Interviewer: The target is a GAF domain-containing protein from Alphaproteobacteria.

Its sequence is: MLKSLFRERRRTSAVHALNILDSSPEPGFDRFVERAATSFDAPIALLSLIHGNQQWFKATRGIEIVCNPRHRSFCTFALDNPDVLEICDPCSDPRVAELPAVNAAPFVHYYIGVPLRVAGGIDVGALCVFDTRRRSPASADQKAYLMALARQASVALESRADLLRMEGAA

The starting minibinder is: GVIMDLEFESADGKIIYNFHFEELEDGVSMTIEVEKAEPLTGRERERLRRLAQILLRRFYQVIRQVNAQ

The two are predicted to dock like this:
């Protein structure tokens, strides 16, 4: 319990330091969700940040959404995980089976997500892919590609914050 | 080898920076493209130089992470 409270505080501070919440869409982040969706031949991909009890989306593909309560997110379960989170049958997974996205449009039947890990090993969000059809587990190549995109997105988040700080230090 | 493609906008949206990194057999390649209507100022060039150095260090970290697996 104390360990998880400390981790949540560090995550909130890390997300705040990115200076990214409520920013406008940027092609530099849109490319990650486009590449993720294309590589999986899937209808939906999201790049999200978890800040407190909210999931906020920096980039979306295949769905129009700006934010979501954290308790309704798949991505909250990918945080602080050493590997990808893959859920091939959300309807039989007690963590997500009752979520609105599973039981109403868009009717999610597949999820895979990779945490966005920044300095200090802190997971600030996830890059994820959804499908409305069930899938077998992704291939090792698909997972490796998604992990590579997530690493690039994490570098992009940190470096964007650095650029903004350099501009502000004029 | 390992590849990293990143795009950044300046705070006012007037400058777009595109970075392409590629791991080579005995080093790295870094390509930078800058989109701006006017030439970069000295201050902007110095910021770009600093950003490029930061990204290069991070790319080496990415290479190490990938090669450790």
């Amino acid at each position: 319990m104390l360990k998880s409270l400390f981790r949540e505080r560090r995550r909130t501070s890390a997300v705040h330091a990115l200076n990214i919440l409520d920013s406008s869409p940027e092609p530099g982040f849109d490319r990650f969700v486009e590449r993720a969706a294309t590589s999986f031949d899937a209808p939906i991909a999201l790049l999200s940040l978890i800040h407190g009890n909210q999931q906020w989306f920096k980039a979306t593909r295949g769905i129009e959404i700006v934010c979501n309560p954290r308790h309704r997110s798949f991505c909250t379960f990918a945080l602080d995980n050493p590997d990808v989170l893959e859920i091939c049958d959300p309807c039989s997974d007690p963590r997500v089976a009752e979520l609105p996205a599973v039981n109403a449009a868009p009717f999610v039947h597949y999820y895979i997500g990779v945490p966005l890990r920044v300095a200090g090993g802190i997971d600030v969000g996830a890059l994820c892919v959804f499908d409305t059809r069930r899938r077998s587990p992704a291939s090792a190549d698909q997972k490796a590609y998604l992990m590579a995109l997530a690493r690039q997105a994490s570098v992009a988040l940190e470096s964007r914050a650095d650029l903004l700080r350099m501009e502000g230090a004029a | 080898g390992v590849i990293m493609d990143l795009e950044f906008e300046s705070a006012d949206g007037k400058i777009i920076y595109n970075f392409h990194f590629e791991e080579l057999e005995d080093g790295v390649s870094m390509t930078i493209e800058v989109e701006k209507a006017e030439p970069l100022t000295g201050r902007e060039r110095e910021r770009l130089r600093r950003l490029a150095q930061i990204l290069l260090r991070r790319f080496y970290q990415v290479i190490r992470q990938v090669n450790a697996q």

Designer: All structures and binding effects here are computed, and would need experiments to confirm them.

Interviewer: So if I introduce M4→T into the binder, does predicted binding go down?

Designer: Yes, it drops sharply. M4, on the binder's first strand, rests against target Q152 and V155, and with threonine there is no reliable bound arrangement. A short, branched side chain probably cannot cover the same surface. The starting design remains the incumbent, the best so far.

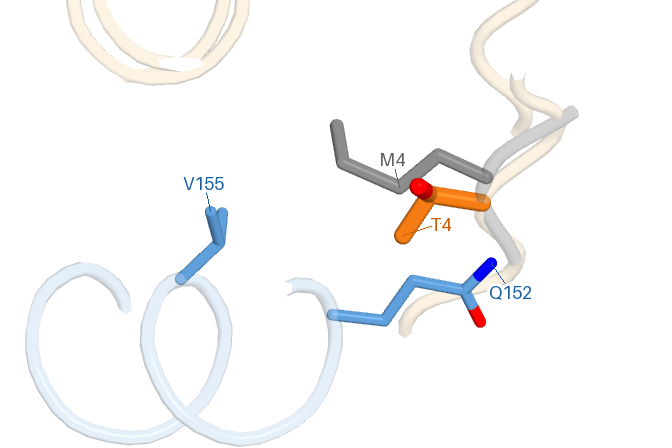
M4→T beside target Q152 and V155, with the old side chain gray, the new one orange and target residues blue. In every panel, a dashed line is a polar contact in that particular model; only those that persist from model to model count as bonds in the text.

Interviewer: Good or bad for predicted binding: D5→H + R58→L?

Designer: Very bad. The backbone of binder D5 hydrogen-bonds to target Q152. R58, on the binder's helix, lies against target V155 and E158, hydrogen-bonds to S159 and forms a salt bridge with D162. Leucine can make neither polar interaction, but the variant cannot be placed with confidence, and either mutation could be responsible.

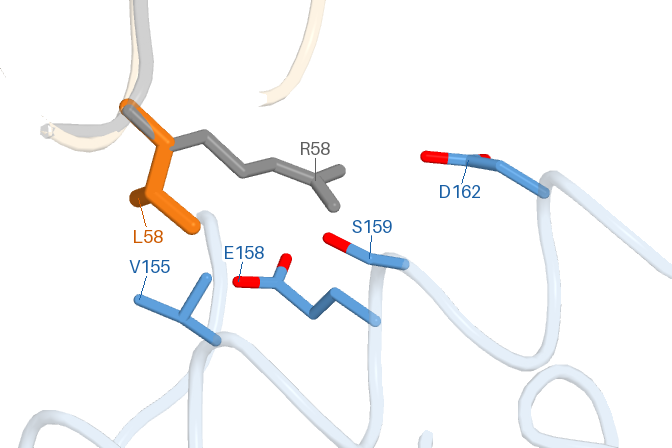
R58→L overlaid on the earlier pose, with target V155, E158, S159 and D162.

Interviewer: Tell me what S10→E + R43→Q does to computed affinity.

Designer: Lowers it greatly. Binder S10, in a loop, only grazes target E167, and R43, on the binder's helix, only grazes target A170, yet the variant has no convincing fit. A glutamate near E167 might be repelled, though this trial does not separate the mutations.

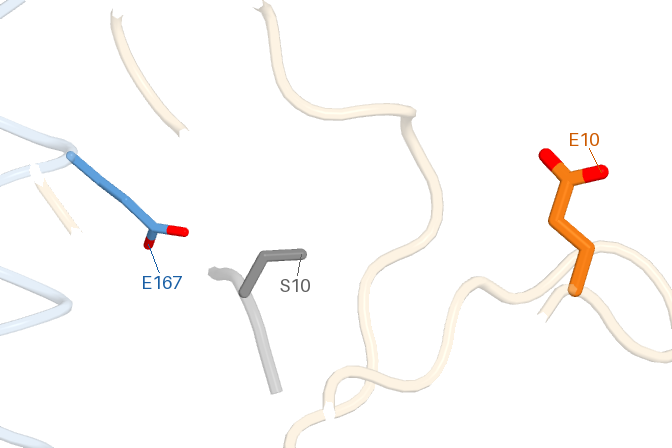
S10→E overlaid on the earlier pose, with target E167.

Interviewer: In which direction does L6→K push modelled binding?

Designer: Steeply downward. L6, on the binder's first strand, nestles against target Q152 and A156. With lysine the binding mode becomes uncertain, plausibly because burying a charge at this spot is costly.

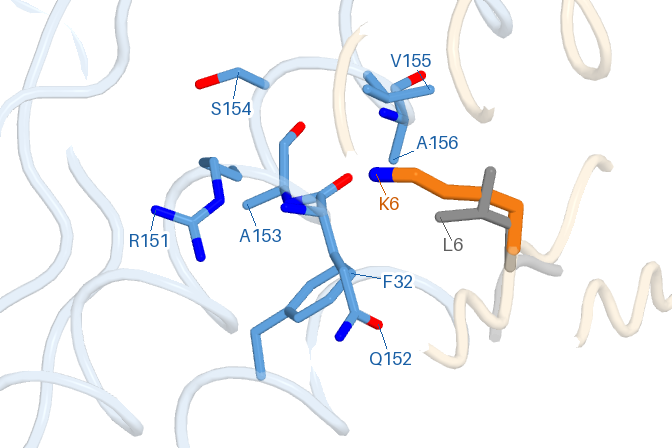
L6→K overlaid on the earlier pose, with target residues including F32, Q152, V155 and A156.

Interviewer: Following M4→S + E9→I, how does the binder compare with the incumbent?

Designer: It is predicted to bind far worse, with no dependable placement on the target. Binder E9 only brushes target P27 and L163, whereas M4 covers target Q152 and V155. Shortening M4 is a likely cause, given the threonine result, but isoleucine may contribute.

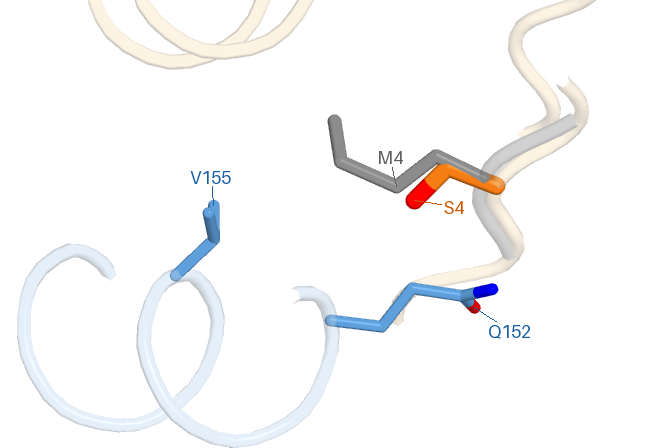
M4→S overlaid on the earlier pose, with target Q152 and V155.

Interviewer: If I introduce L51→I + R58→K, is binding expected to go down?

Designer: Yes, a long way. On the binder's helix, I51 still meets target L163, as leucine does. K58 keeps the contact with target V155 and forms salt bridges with E158 and D162, but lacks arginine's hydrogen bond to S159. Positive charge alone may be insufficient there, or isoleucine's branching may suit the helix less well.

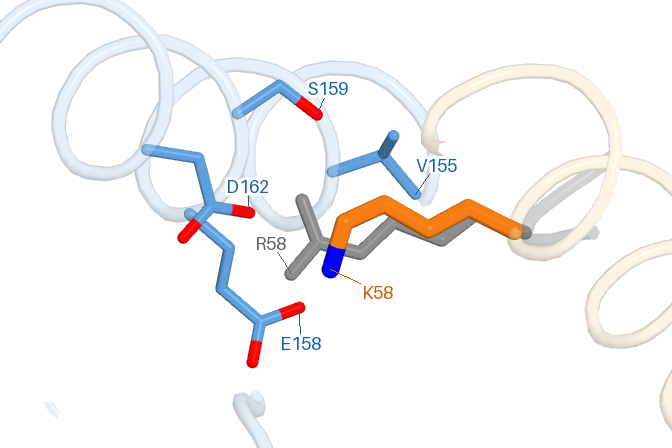
R58→K with target V155, E158, S159 and D162.

Interviewer: Is L6→Y good or bad for modelled binding?

Designer: Bad, by a wide margin. Leucine's fit against target Q152 and A156 gives way to a complex too uncertain to interpret. I infer that tyrosine is too bulky or too polar for that space.

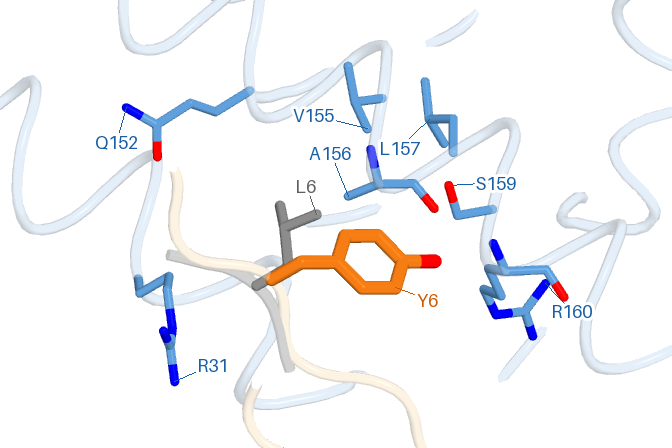
L6→Y overlaid on the earlier pose, with target residues including R31, Q152, V155 and A156.

Interviewer: Tell me what E9→Q does to predicted affinity.

Designer: Raises it greatly, and this variant becomes the incumbent. On the binder's first strand, glutamine brushes target P27 and L163 as glutamate does, and now also E26. Elsewhere, binder I54 loses contact with target M166. These small shifts hardly explain the gain, though removing a negative charge near target E26 may relieve repulsion.

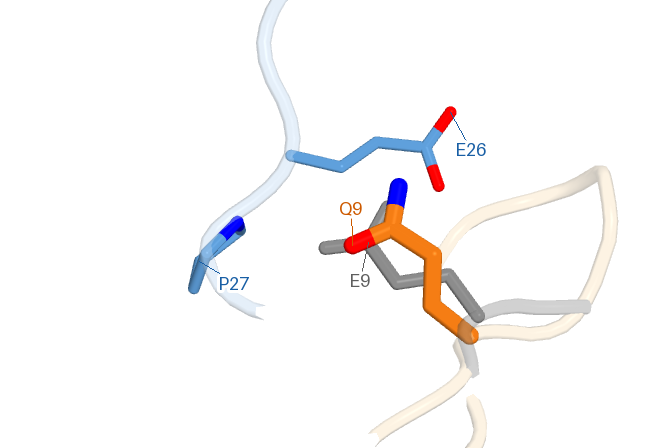
E9→Q with target E26 and P27.

Interviewer: With Q9 carried forward, which way does R58→I push computed binding?

Designer: Far downward. Isoleucine cannot reproduce arginine's hydrogen bond to target S159 or its salt bridge with D162, and no trustworthy complex emerges. This mutation comes alone, so it shows directly that the predictions depend on binder position 58.

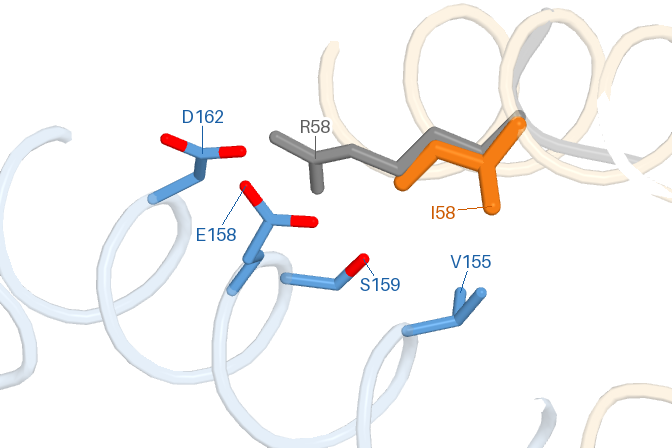
R58→I overlaid on the earlier pose, with target V155, E158, S159 and D162.

Interviewer: After S10→N + Y17→M, how does the binder compare with the incumbent?

Designer: Its predicted binding is much weaker. Y17, on the binder's second strand, leans on target L163, while binder S10 sits at the edge of target E167. The variant's position is unresolved, so I cannot tell whether losing the ring or altering the loop matters more.

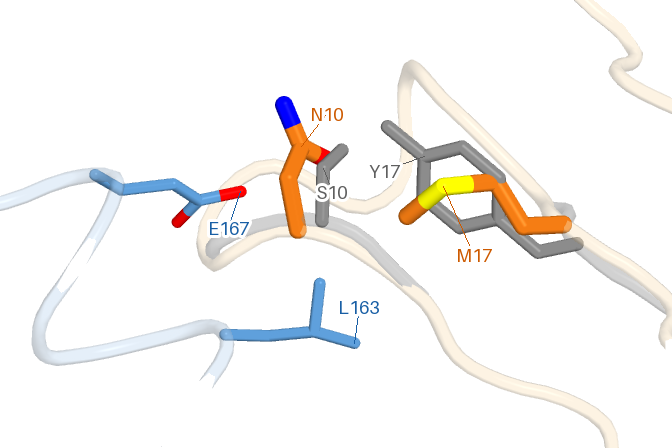
S10→N + Y17→M with target L163 and E167.

Interviewer: So if I introduce M4→Y + R58→M, does modelled binding go down?

Designer: Yes, it falls heavily, leaving no credible docked structure. Both original residues touch target V155. Methionine at binder position 58 is long but offers no charge to target D162, and tyrosine at position 4 may fit less well than a flexible chain. Either could account for the loss.

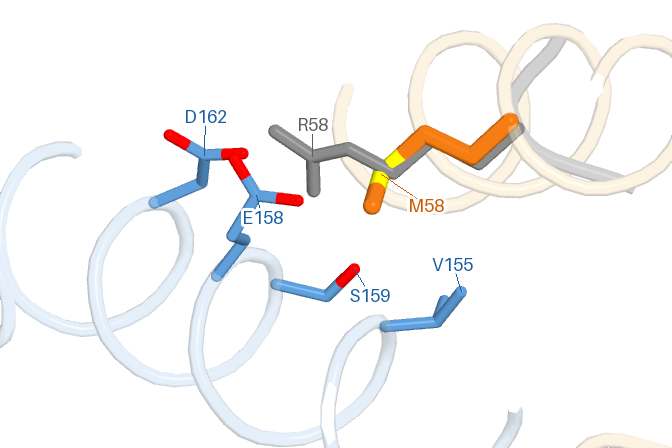
R58→M overlaid on the earlier pose, with target V155, E158, S159 and D162.

Interviewer: Good or bad for predicted binding: R47→I + Q65→E?

Designer: Good, and both join Q9 in the new incumbent. On the binder's helix, I47 keeps arginine's contacts with target M166 and E167, while E65 turns a glancing contact with target R151 into a salt bridge. Binder D5 also gains a backbone hydrogen bond to target R31, and binder R43 gains hydrogen bonds to the backbone of target M166 and E167. The new charge pair is an appealing explanation, but neither mutation is tested alone.

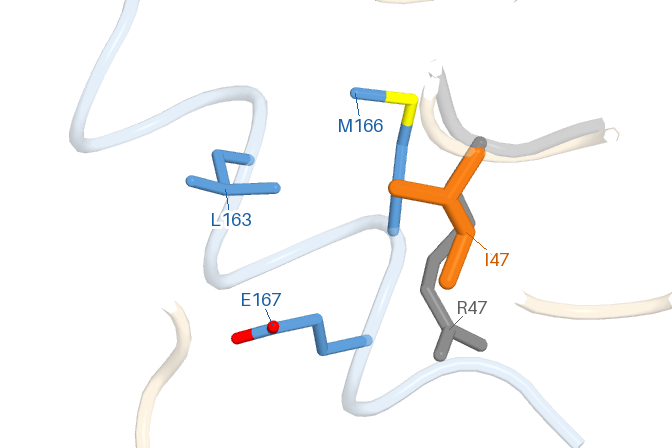
R47→I with target L163, M166 and E167.

Interviewer: Tell me what L6→A does to expected affinity.

Designer: Lowers it a great deal. In the incumbent, L6 sits against target Q152 and V155, whereas alanine makes no consistent contact. Binder D5 also loses its backbone hydrogen bond and salt bridge to target R31, although binder F8 picks up target L163. Together with lysine and tyrosine, this suggests position 6 needs a medium-sized hydrophobic side chain.

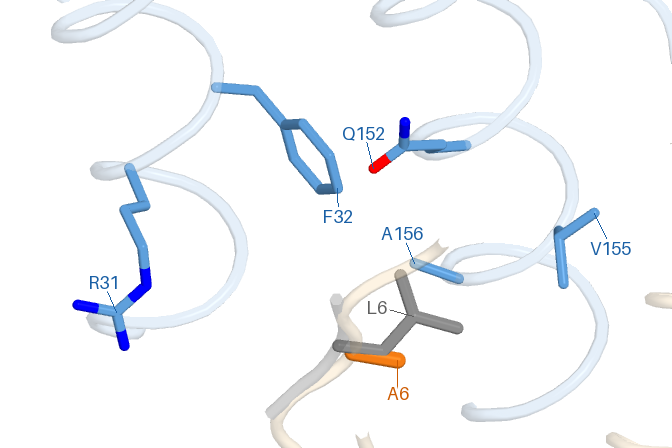
L6→A with target R31, F32, Q152, V155 and A156.

Interviewer: In which direction does Q9→Y push predicted binding?

Designer: Downward. In the incumbent, Q9 rests on target E26; tyrosine rests on P27 instead. Binder E7 also trades its packing against target G28 for a hydrogen bond to that residue's backbone. Both glutamine and tyrosine are neutral, so size or shape apparently matters here as well as charge.

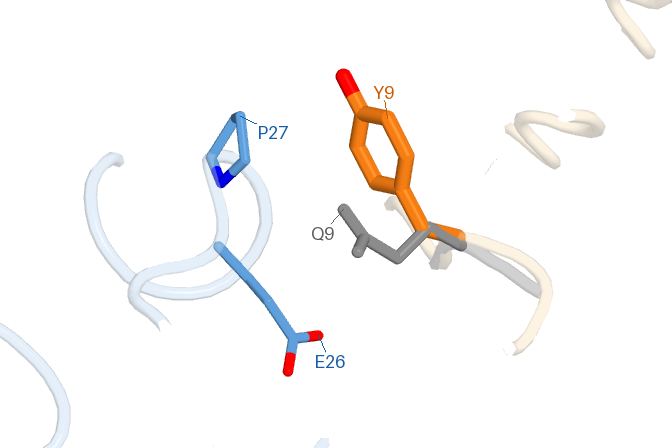
Q9→Y with target E26 and P27.

Interviewer: Following S10→M + Y17→R, how does the binder compare with the incumbent?

Designer: It is expected to bind far worse, and its orientation on the target is unclear. Arginine replaces the ring beside hydrophobic target L163 with a charged group, while methionine adds bulk to the binder loop near target E167. Both are plausible liabilities.

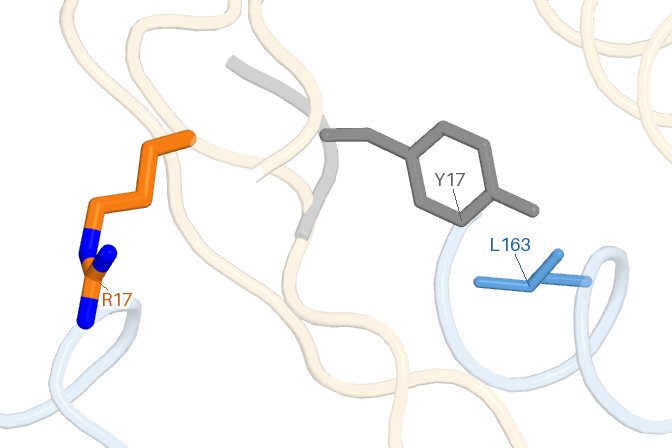
Y17→R overlaid on the earlier pose, with target L163.

Interviewer: If I introduce S10→T by itself, does computed binding go down?

Designer: Yes, it drops sharply. Threonine presses against target E167, which serine scarcely reaches, but binder L51 loses its contact with target L163. Even an added methyl group may nudge the binder out of place. That fits the other variants at position 10, all of which are larger than serine.

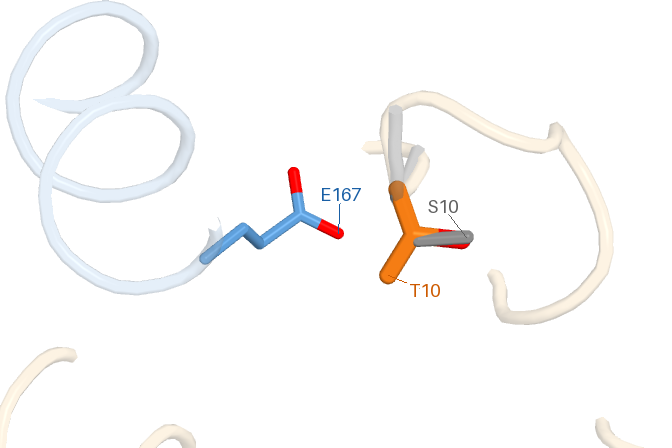
S10→T with target E167.

Interviewer: Good or bad for modelled binding: Q9→N + Y17→T?

Designer: Bad. Asparagine only skims target E26, where glutamine makes firm contact, and threonine does not keep tyrosine's hold on target L163. Binder D5 also loses its backbone hydrogen bond to target R31 and its salt bridges with R31 and R35. Both replacements may be too short, though their effects cannot be separated.

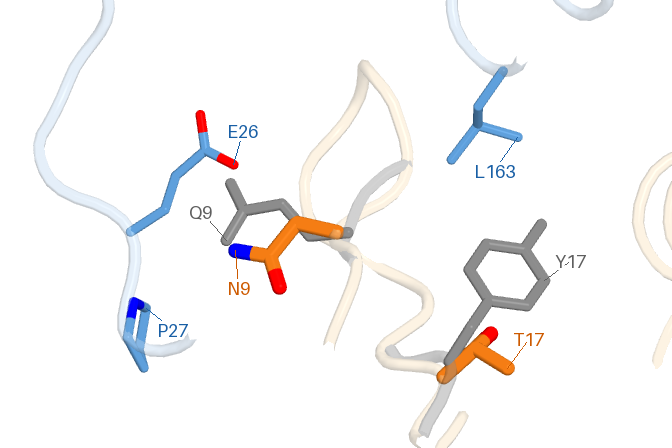
Q9→N + Y17→T with target E26, P27 and L163.

Interviewer: Tell me what I3→T does to predicted affinity.

Designer: Leaves it about unchanged, so the incumbent stays. This residue on the binder's first strand hydrogen-bonds to target Q152 through its backbone in both versions, which probably explains the tolerance. Binder D5 again loses its links to target R31 and R35, suggesting that those are not essential.

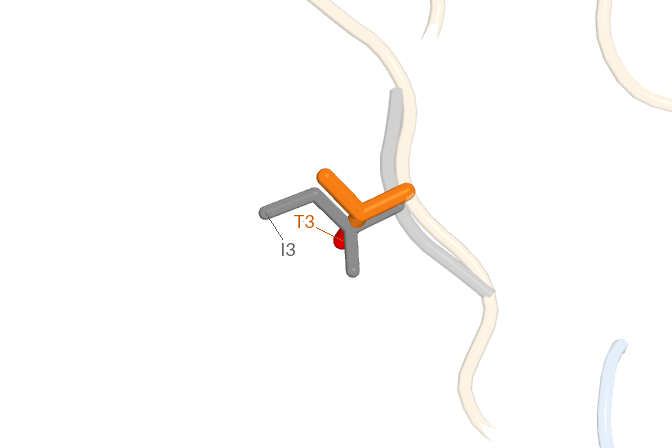
Close-up of I3→T on the binder.

Interviewer: In which direction does E7→S + V62→A push computed binding?

Designer: Nowhere much; it stays about level, and the incumbent is kept. Binder E7 touches target G28 and forms a salt bridge with R31, while binder V62 lies against target R151. The smaller replacements hardly reach those partners. Binder Q9, L51 and L55 also lose their packing against target E26, L163 and S159, respectively. The contacts do not explain why this costs so little.

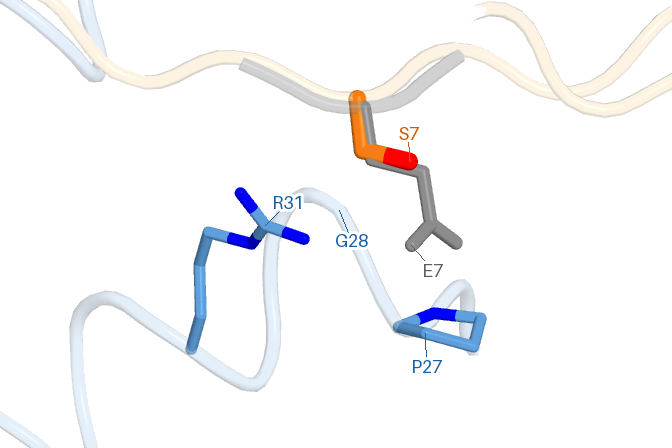
E7→S with target P27, G28 and R31.

Interviewer: Which design ranks best overall?

Designer: The one carrying E9→Q + R47→I + Q65→E. It is predicted to bind far better than the start, with a confidently modelled interface.

Its sequence is: GVIMDLEFQSADGKIIYNFHFEELEDGVSMTIEVEKAEPLTGREREILRRLAQILLRRFYQVIREVNAQ

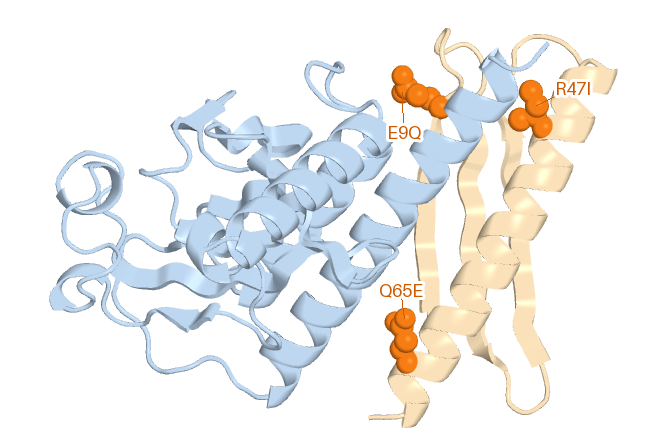
The whole final complex, with the target pale blue, the binder pale orange and the side chains from E9→Q + R47→I + Q65→E as orange spheres.

Interviewer: What does this target want from a binder?

Designer: The predictions favor a strand and a helix that together cover the target helix running from R151 to E167. On the binder's strand, they favor flexible methionine at 4 and medium-sized, hydrophobic leucine at 6, against target Q152 and V155. On the binder's helix, they favor arginine at 58, which combines packing with polar bonds to target S159 and D162. Binder F8 lies against target A156, S159 and R160, but no trial varies it.

Around that core, they favor neutral glutamine at binder position 9 and small serine at 10. Tyrosine at 17 beside target L163, isoleucine at 47 beside target M166 and glutamate at 65 opposite target R151 are supported only by paired mutations. Binder positions 3, 7 and 62 tolerate the smaller residues tried.

The changes to avoid, on these predictions, are shortening binder M4, making position 6 charged, aromatic or tiny, placing glutamate or tyrosine at 9, enlarging S10, and trading R58 for a hydrophobic side chain.